Biochemist: The target is a bacterial carboxymuconolactone decarboxylase-like domain-containing protein: MSYDIDEEKMAAGAAIVEKLGLLSKANPSLGDDLRAHTLQALFGTIWTRDGLELQQRSLITLTTLIALNREHELVLHFRGARNLGIDRATIEEVILHVAHYAGWPVAITASGVLDTVWKEMDEEMTQ

The starting design is a 68-residue minibinder: GPTDGMTPAEREKYERRERRAADLVRMIAKLQAESGGDEDIEELLRLLKLILDRLYARNAQAEREADQ

Folding the sequences together gives this model.
């Protein structure tokens, strides 16, 4: 691996990803450097800062992904938000809010993804 | 114990690395139990084990320095 590893930030990042329930949801073939960057720089360095709570960071992440129409990442982060205890009503308020700033079509897409993810997670809990 | 020769700041770092290592051990065990040879999960496991080994190496070095 050519990326310089800070093992404490990497471990902290892995712990954040686990709290989001995403540790076993590894994306195909990210490559060693990008995977290390994601754990260390994003989750281990940014998500661990005191200035915002995890739930607040999750809502900011959702807002960005909705506005950019990033459906695959929305699947992951809707699951993450639920695992952090954010209820569906709160996420629906975010979608409605974003519709007025980023446009209606991205909000409709996000609403559909939310419904699919919630149904999938509900089914997982009954199996 | 292993932290007797450490300053409070050194002891706090040592104990934090122990907690991180314990978390990694638990995560690795859970992923191994759930993984059925998935190549992406195996790559993640190799990375987590590397991190674990480095945390242990850091604390072993801290113990040696505290003994001097």
């Amino acid at each position: 691996m050519s990326y310089d590893i800070d093992e404490e930030k990497m471990a902290a990042g892995a712990a954040i990803v686990e709290k989001l329930g995403l540790l076993s949801k590894a994306n195909p073939s990210l490559g060693d450097d990008l995977r290390a960057h994601t754990l260390q720089a994003l989750f281990g360095t940014i998500w661990t800062r005191d200035g915002l709570e995890l739930q607040q960071r999750s809502l900011i992440t959702l807002t960005t992904l909705i506005a950019l129409n990033r459906e695959h990442e929305l699947v992951l982060h809707f699951r993450g938000a639920r695992n952090l205890g954010i209820d569906r009503a709160t996420i629906e308020e975010v979608i409605l809010h974003v519709a007025h700033y980023a446009g209606w079509p991205v909000a409709i897409t996000a609403s559909g993804v939310l419904d699919t993810v919630w149904k999938e997670m509900d089914e997982e809990m009954t199996q | 114990g292993p932290t007797d020769g450490m300053t409070p700041a050194e002891r706090e770092k040592y104990e934090r690395r122990e907690r991180r290592a314990a978390d990694l051990v638990r995560m690795i065990a859970k992923l191994q139990a759930e993984s059925g040879g998935d190549e992406d999960i195996e790559e993640l496991l190799r990375l987590l084990k590397l991190i674990l080994d480095r945390l242990y190496a850091r604390n072993a070095q801290a113990e040696r320095e505290a003994d001097q």

Where do they meet?

Structural biologist: Two binder helices lie against a target helix running through E7 to E18, the loop from L23 to P28, and the helix bearing R35. All structures and effects on binding here are computed, not measured, and reflect how a predictive model judges the interface.

Biochemist: Take residues as the binder's unless we call them the target's. What does L55V do?

Structural biologist: It is predicted to be deleterious. L55, on helix 2, rests against target E7 and E8, while valine keeps only E7, probably because it is too short to span both. The start remains the running best.

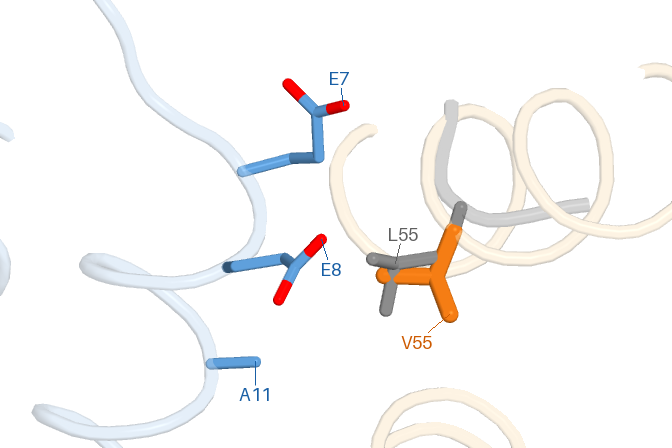
L55V beside target E7, E8 and A11, with the old side chain gray, the new one orange and target residues blue. In every panel, a dashed line is a polar contact in that particular model; the text follows the consensus of the predictions, so the two can differ.

Biochemist: And D40G?

Structural biologist: This edit is predicted to be beneficial and joins the running best. D40, on helix 2, lies against target P28; glycine only brushes that loop, but E39 now meets target P28 and L44 reaches target A26. Removing the side chain may let its neighbours settle closer.

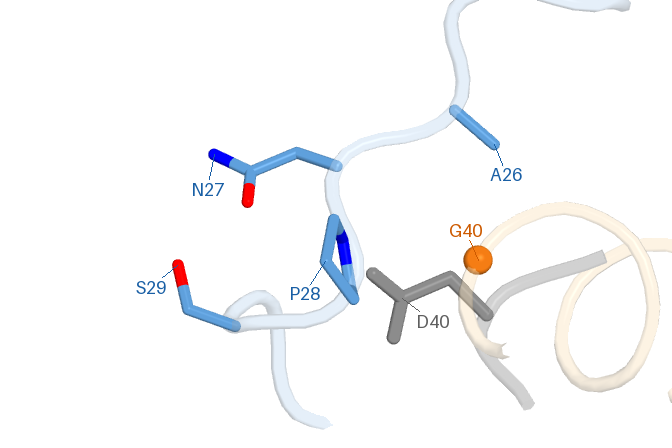
D40G beside target A26, N27, P28 and S29.

Biochemist: What about R17N, on helix 1?

Structural biologist: The prediction is strongly deleterious. R17 both leans on target E8 and forms a salt bridge with it, whereas short, uncharged asparagine hardly reaches it. L24 also loses target A11, and E39 loses target P28.

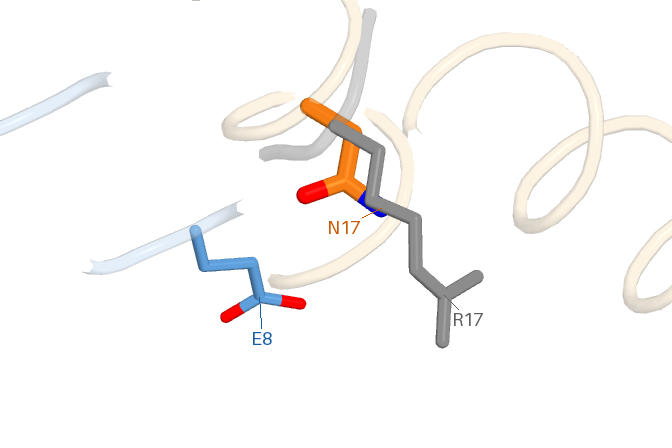
R17N beside target E8.

Biochemist: Next door, how does R16E fare?

Structural biologist: It is predicted to be neutral, so it is not kept. The salt bridge to target E8 goes, and glutamate finds no lasting partner. Target A11 trades contact with L24 for I51. This bridge seems dispensable, perhaps because R17 still pairs with the same glutamate.

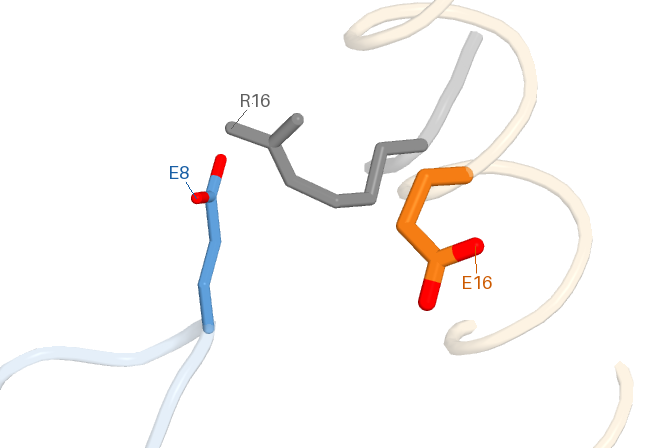
R16E beside target E8.

Biochemist: What happens with G40L?

Structural biologist: That step is predicted to be strongly deleterious. Where glycine skims the loop, leucine presses on target N27 and the binder shifts, parting E39 from target P28 and I41 from target S24. There appears to be little room for bulk.

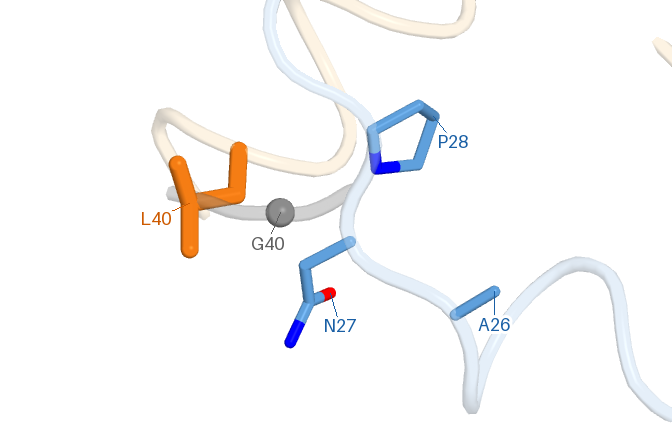
G40L beside target A26, N27 and P28.

Biochemist: And E34V, on helix 1?

Structural biologist: A neutral effect is predicted, and E34 stays. Glutamate only grazes target S24 and valine makes no consistent contact, so little seems at stake. Elsewhere, R54 gains a salt bridge to target E7 while R58 loses its packing there.

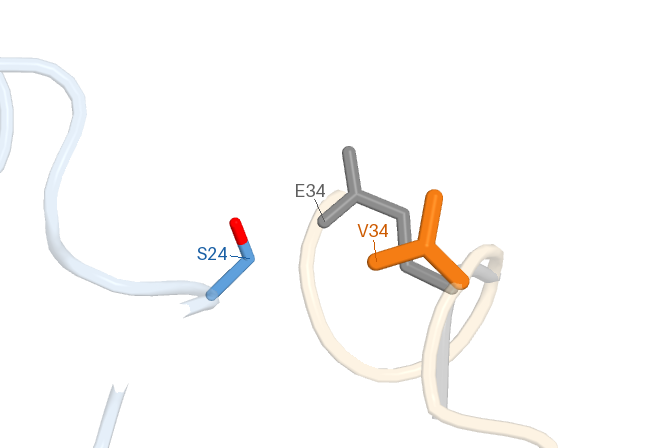
E34V beside target S24.

Biochemist: How does G40I compare with the running best?

Structural biologist: It is predicted to be strongly deleterious. Isoleucine sits against target P28, but the contacts that came with glycine, E39 with target P28 and L44 with target A26, disappear. Aspartate, leucine and isoleucine all trail glycine, suggesting that these side chains hinder close approach to the loop.

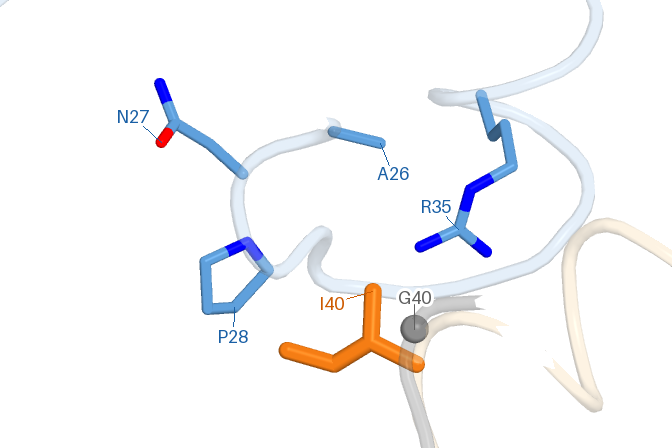
G40I beside target A26, N27, P28 and R35.

Biochemist: What does R54L do, on helix 2?

Structural biologist: The edit is predicted to be highly deleterious. R54 lies along target I5 and E7; with leucine, the binder cannot be placed reliably. A long, positive side chain plausibly suits this acidic patch better than a purely nonpolar one.

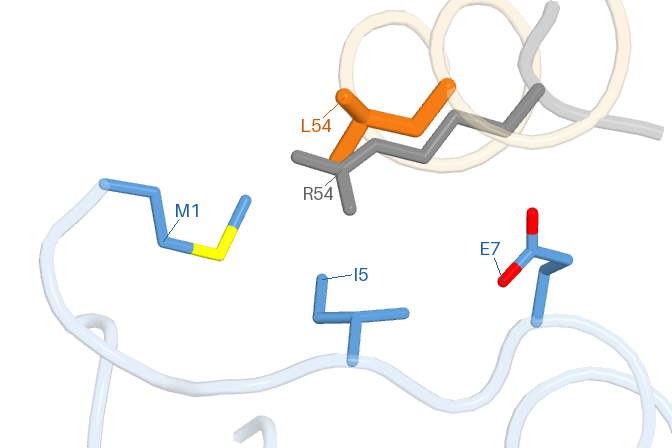
R54L overlaid on the earlier design's pose, near target M1, I5 and E7.

Biochemist: And E39P?

Structural biologist: This one is predicted to be neutral and is not adopted. E39 rests on target P28, which proline touches only lightly. Proline is often tolerated near the beginning of a helix, which may apply here in helix 2.

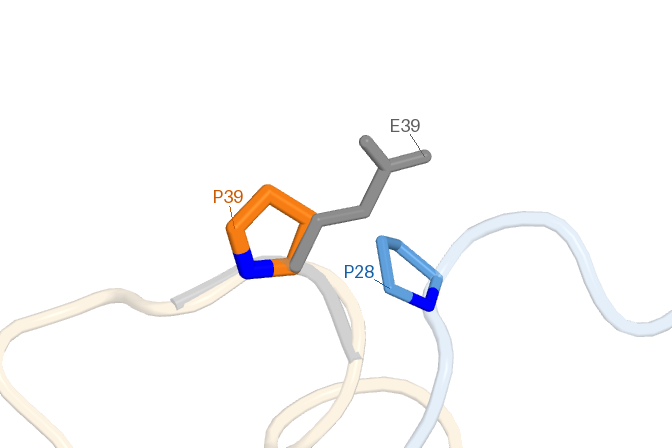
E39P beside target P28.

Biochemist: What about M27H, on helix 1?

Structural biologist: A strongly deleterious effect is predicted. M27 nestles among target A14, A15, E18 and L23, and the histidine variant has no dependable binding arrangement. A rigid, polar ring probably fits this largely nonpolar surface less well than flexible methionine.

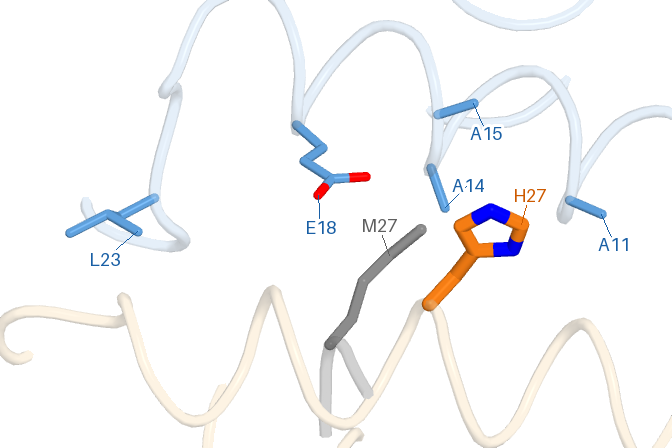
M27H among target A11, A14, A15, E18 and L23.

Biochemist: And M27R at the same position?

Structural biologist: It too is predicted to be strongly deleterious, leaving the binder's placement uncertain. Arginine is long and flexible, but would presumably bury a charge where methionine covers target A14, A15 and L23. Nearby target E18 apparently cannot compensate.

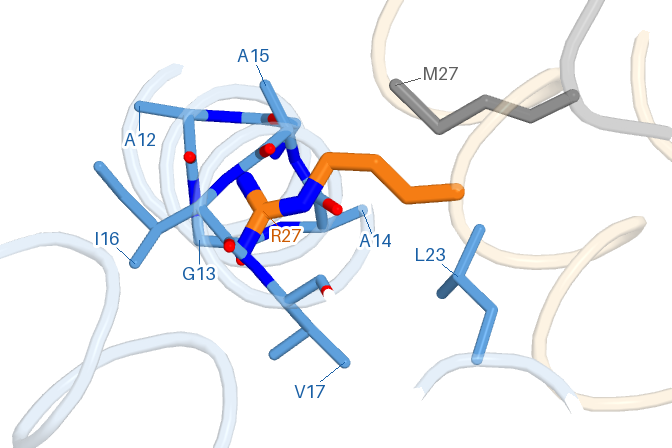
M27R overlaid on the earlier design's pose, near target A11, A14, A15 and L23.

Biochemist: How does E39D fare?

Structural biologist: The prediction is neutral, so the running best stands. Aspartate keeps the charge but, being shorter, scarcely reaches target P28. Together with proline, it suggests that E39's own packing there matters little.

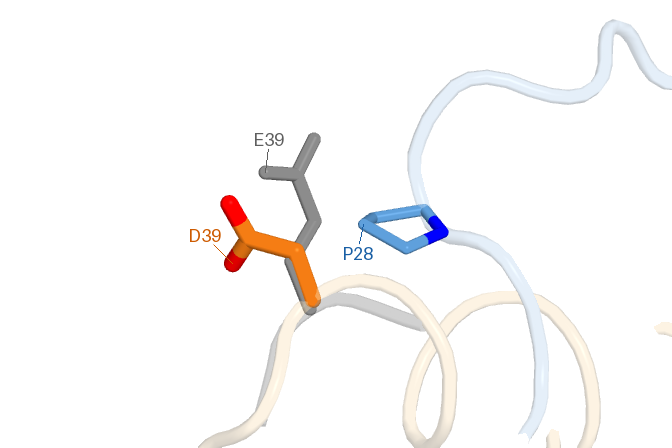
E39D beside target P28.

Biochemist: What happens with R17V?

Structural biologist: It is predicted to be highly deleterious. Valine still contacts target E8 but cannot form the salt bridge, and packing is lost between E39 and target P28 and between R58 and target E7. As with asparagine, the likely problem is losing arginine's charge and reach.

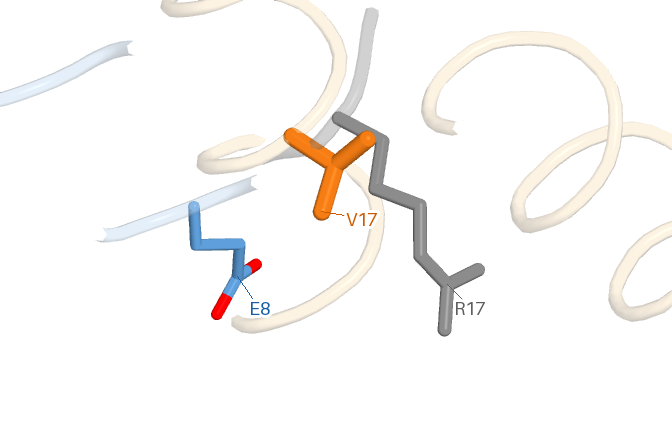
R17V beside target E8.

Biochemist: And I51K, on helix 2?

Structural biologist: This step is predicted to be strongly deleterious. I51 sits against target E7 and M10, and no trustworthy complex emerges with lysine. Despite the neighbouring glutamate, the spot may be too enclosed for a long, charged side chain.

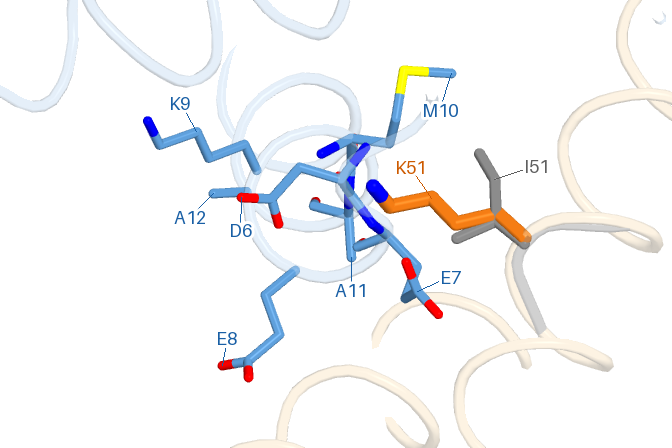
I51K overlaid on the earlier design's pose, near target E7, E8, M10 and A11.

Biochemist: What does E43A do?

Structural biologist: It is predicted to be beneficial, and is carried forward with D40G. E43, on helix 2, forms a salt bridge with target R35, which alanine only brushes; E39 also loses target P28. These contacts do not explain the gain.

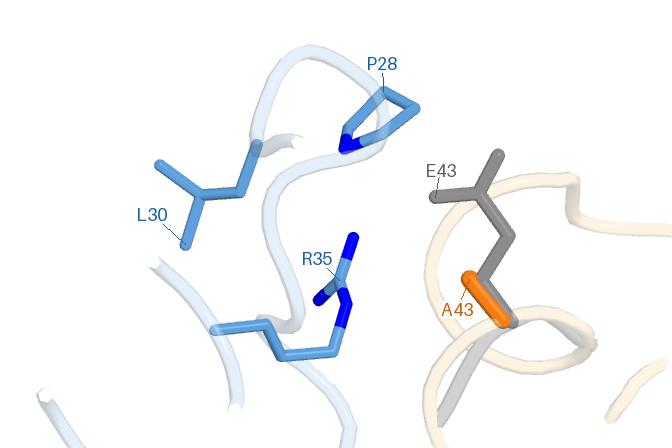
E43A beside target P28, L30 and R35.

Biochemist: And I51V?

Structural biologist: The prediction is beneficial, so valine enters the running best. It keeps isoleucine's contacts with target E7 and M10, while L31 picks up target S24 and L55 gives up target E8. Unlike lysine it stays nonpolar, and one carbon fewer may ease the fit.

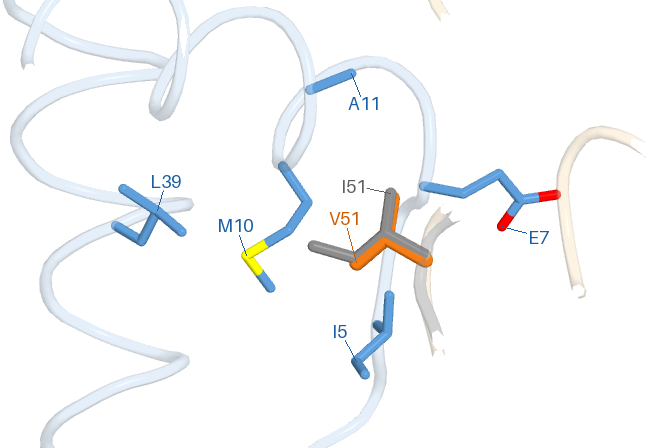
I51V among target I5, E7, M10, A11 and L39.

Biochemist: What about L48R, on helix 2?

Structural biologist: It is predicted to be strongly deleterious, and L48 stays. Leucine only grazes target A14 and L39, yet with arginine the binder has no well-defined placement. A bulky charge probably suits neither those nonpolar neighbours nor the binder's own packing.

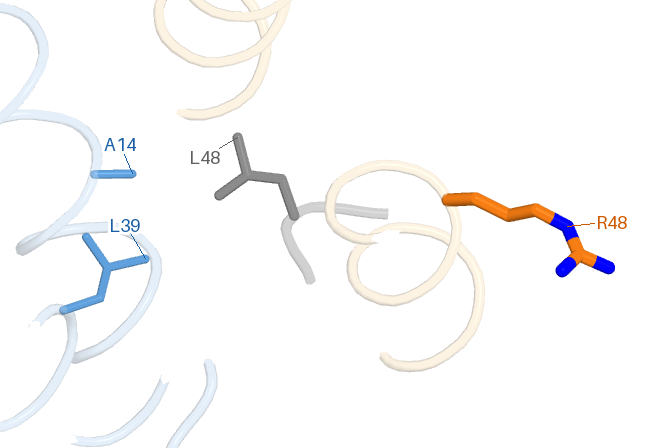
L48R overlaid on the earlier design's pose, near target A14 and L39.

Biochemist: Which design ranks highest overall?

Structural biologist: The one carrying D40G, E43A and I51V, predicted to be far better than the start, with a confidently modelled interface: GPTDGMTPAEREKYERRERRAADLVRMIAKLQAESGGDEGIEALLRLLKLVLDRLYARNAQAEREADQ

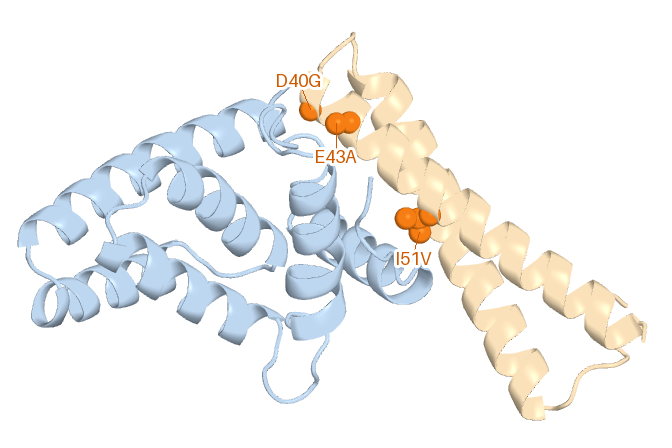
The final complex, with the target pale blue, the binder pale orange and side chains that differ from the start as orange spheres.

Biochemist: So what does this target want from a binder?

Structural biologist: The predictions favor a nonpolar centre: methionine at 27 against target A14, A15 and L23, compact valine at 51 against target M10, and leucine at 48. L24, L31, I41, L44, L47 and L50 add packing, though no edit probes them. Around target E7 and E8, they favor arginine at 17 and 54 and leucine's reach at 55. R26 and R58 form untested salt bridges with target E18 and E7, respectively.

Near the target's loop and its R35, small residues do best: glycine at 40 and alanine at 43. Positions 16, 34 and 39 tolerate the edits tried. The predictions argue against bulk at 40, histidine at 27, positive charge at 27, 48 or 51, and short, uncharged replacements for R17 or R54.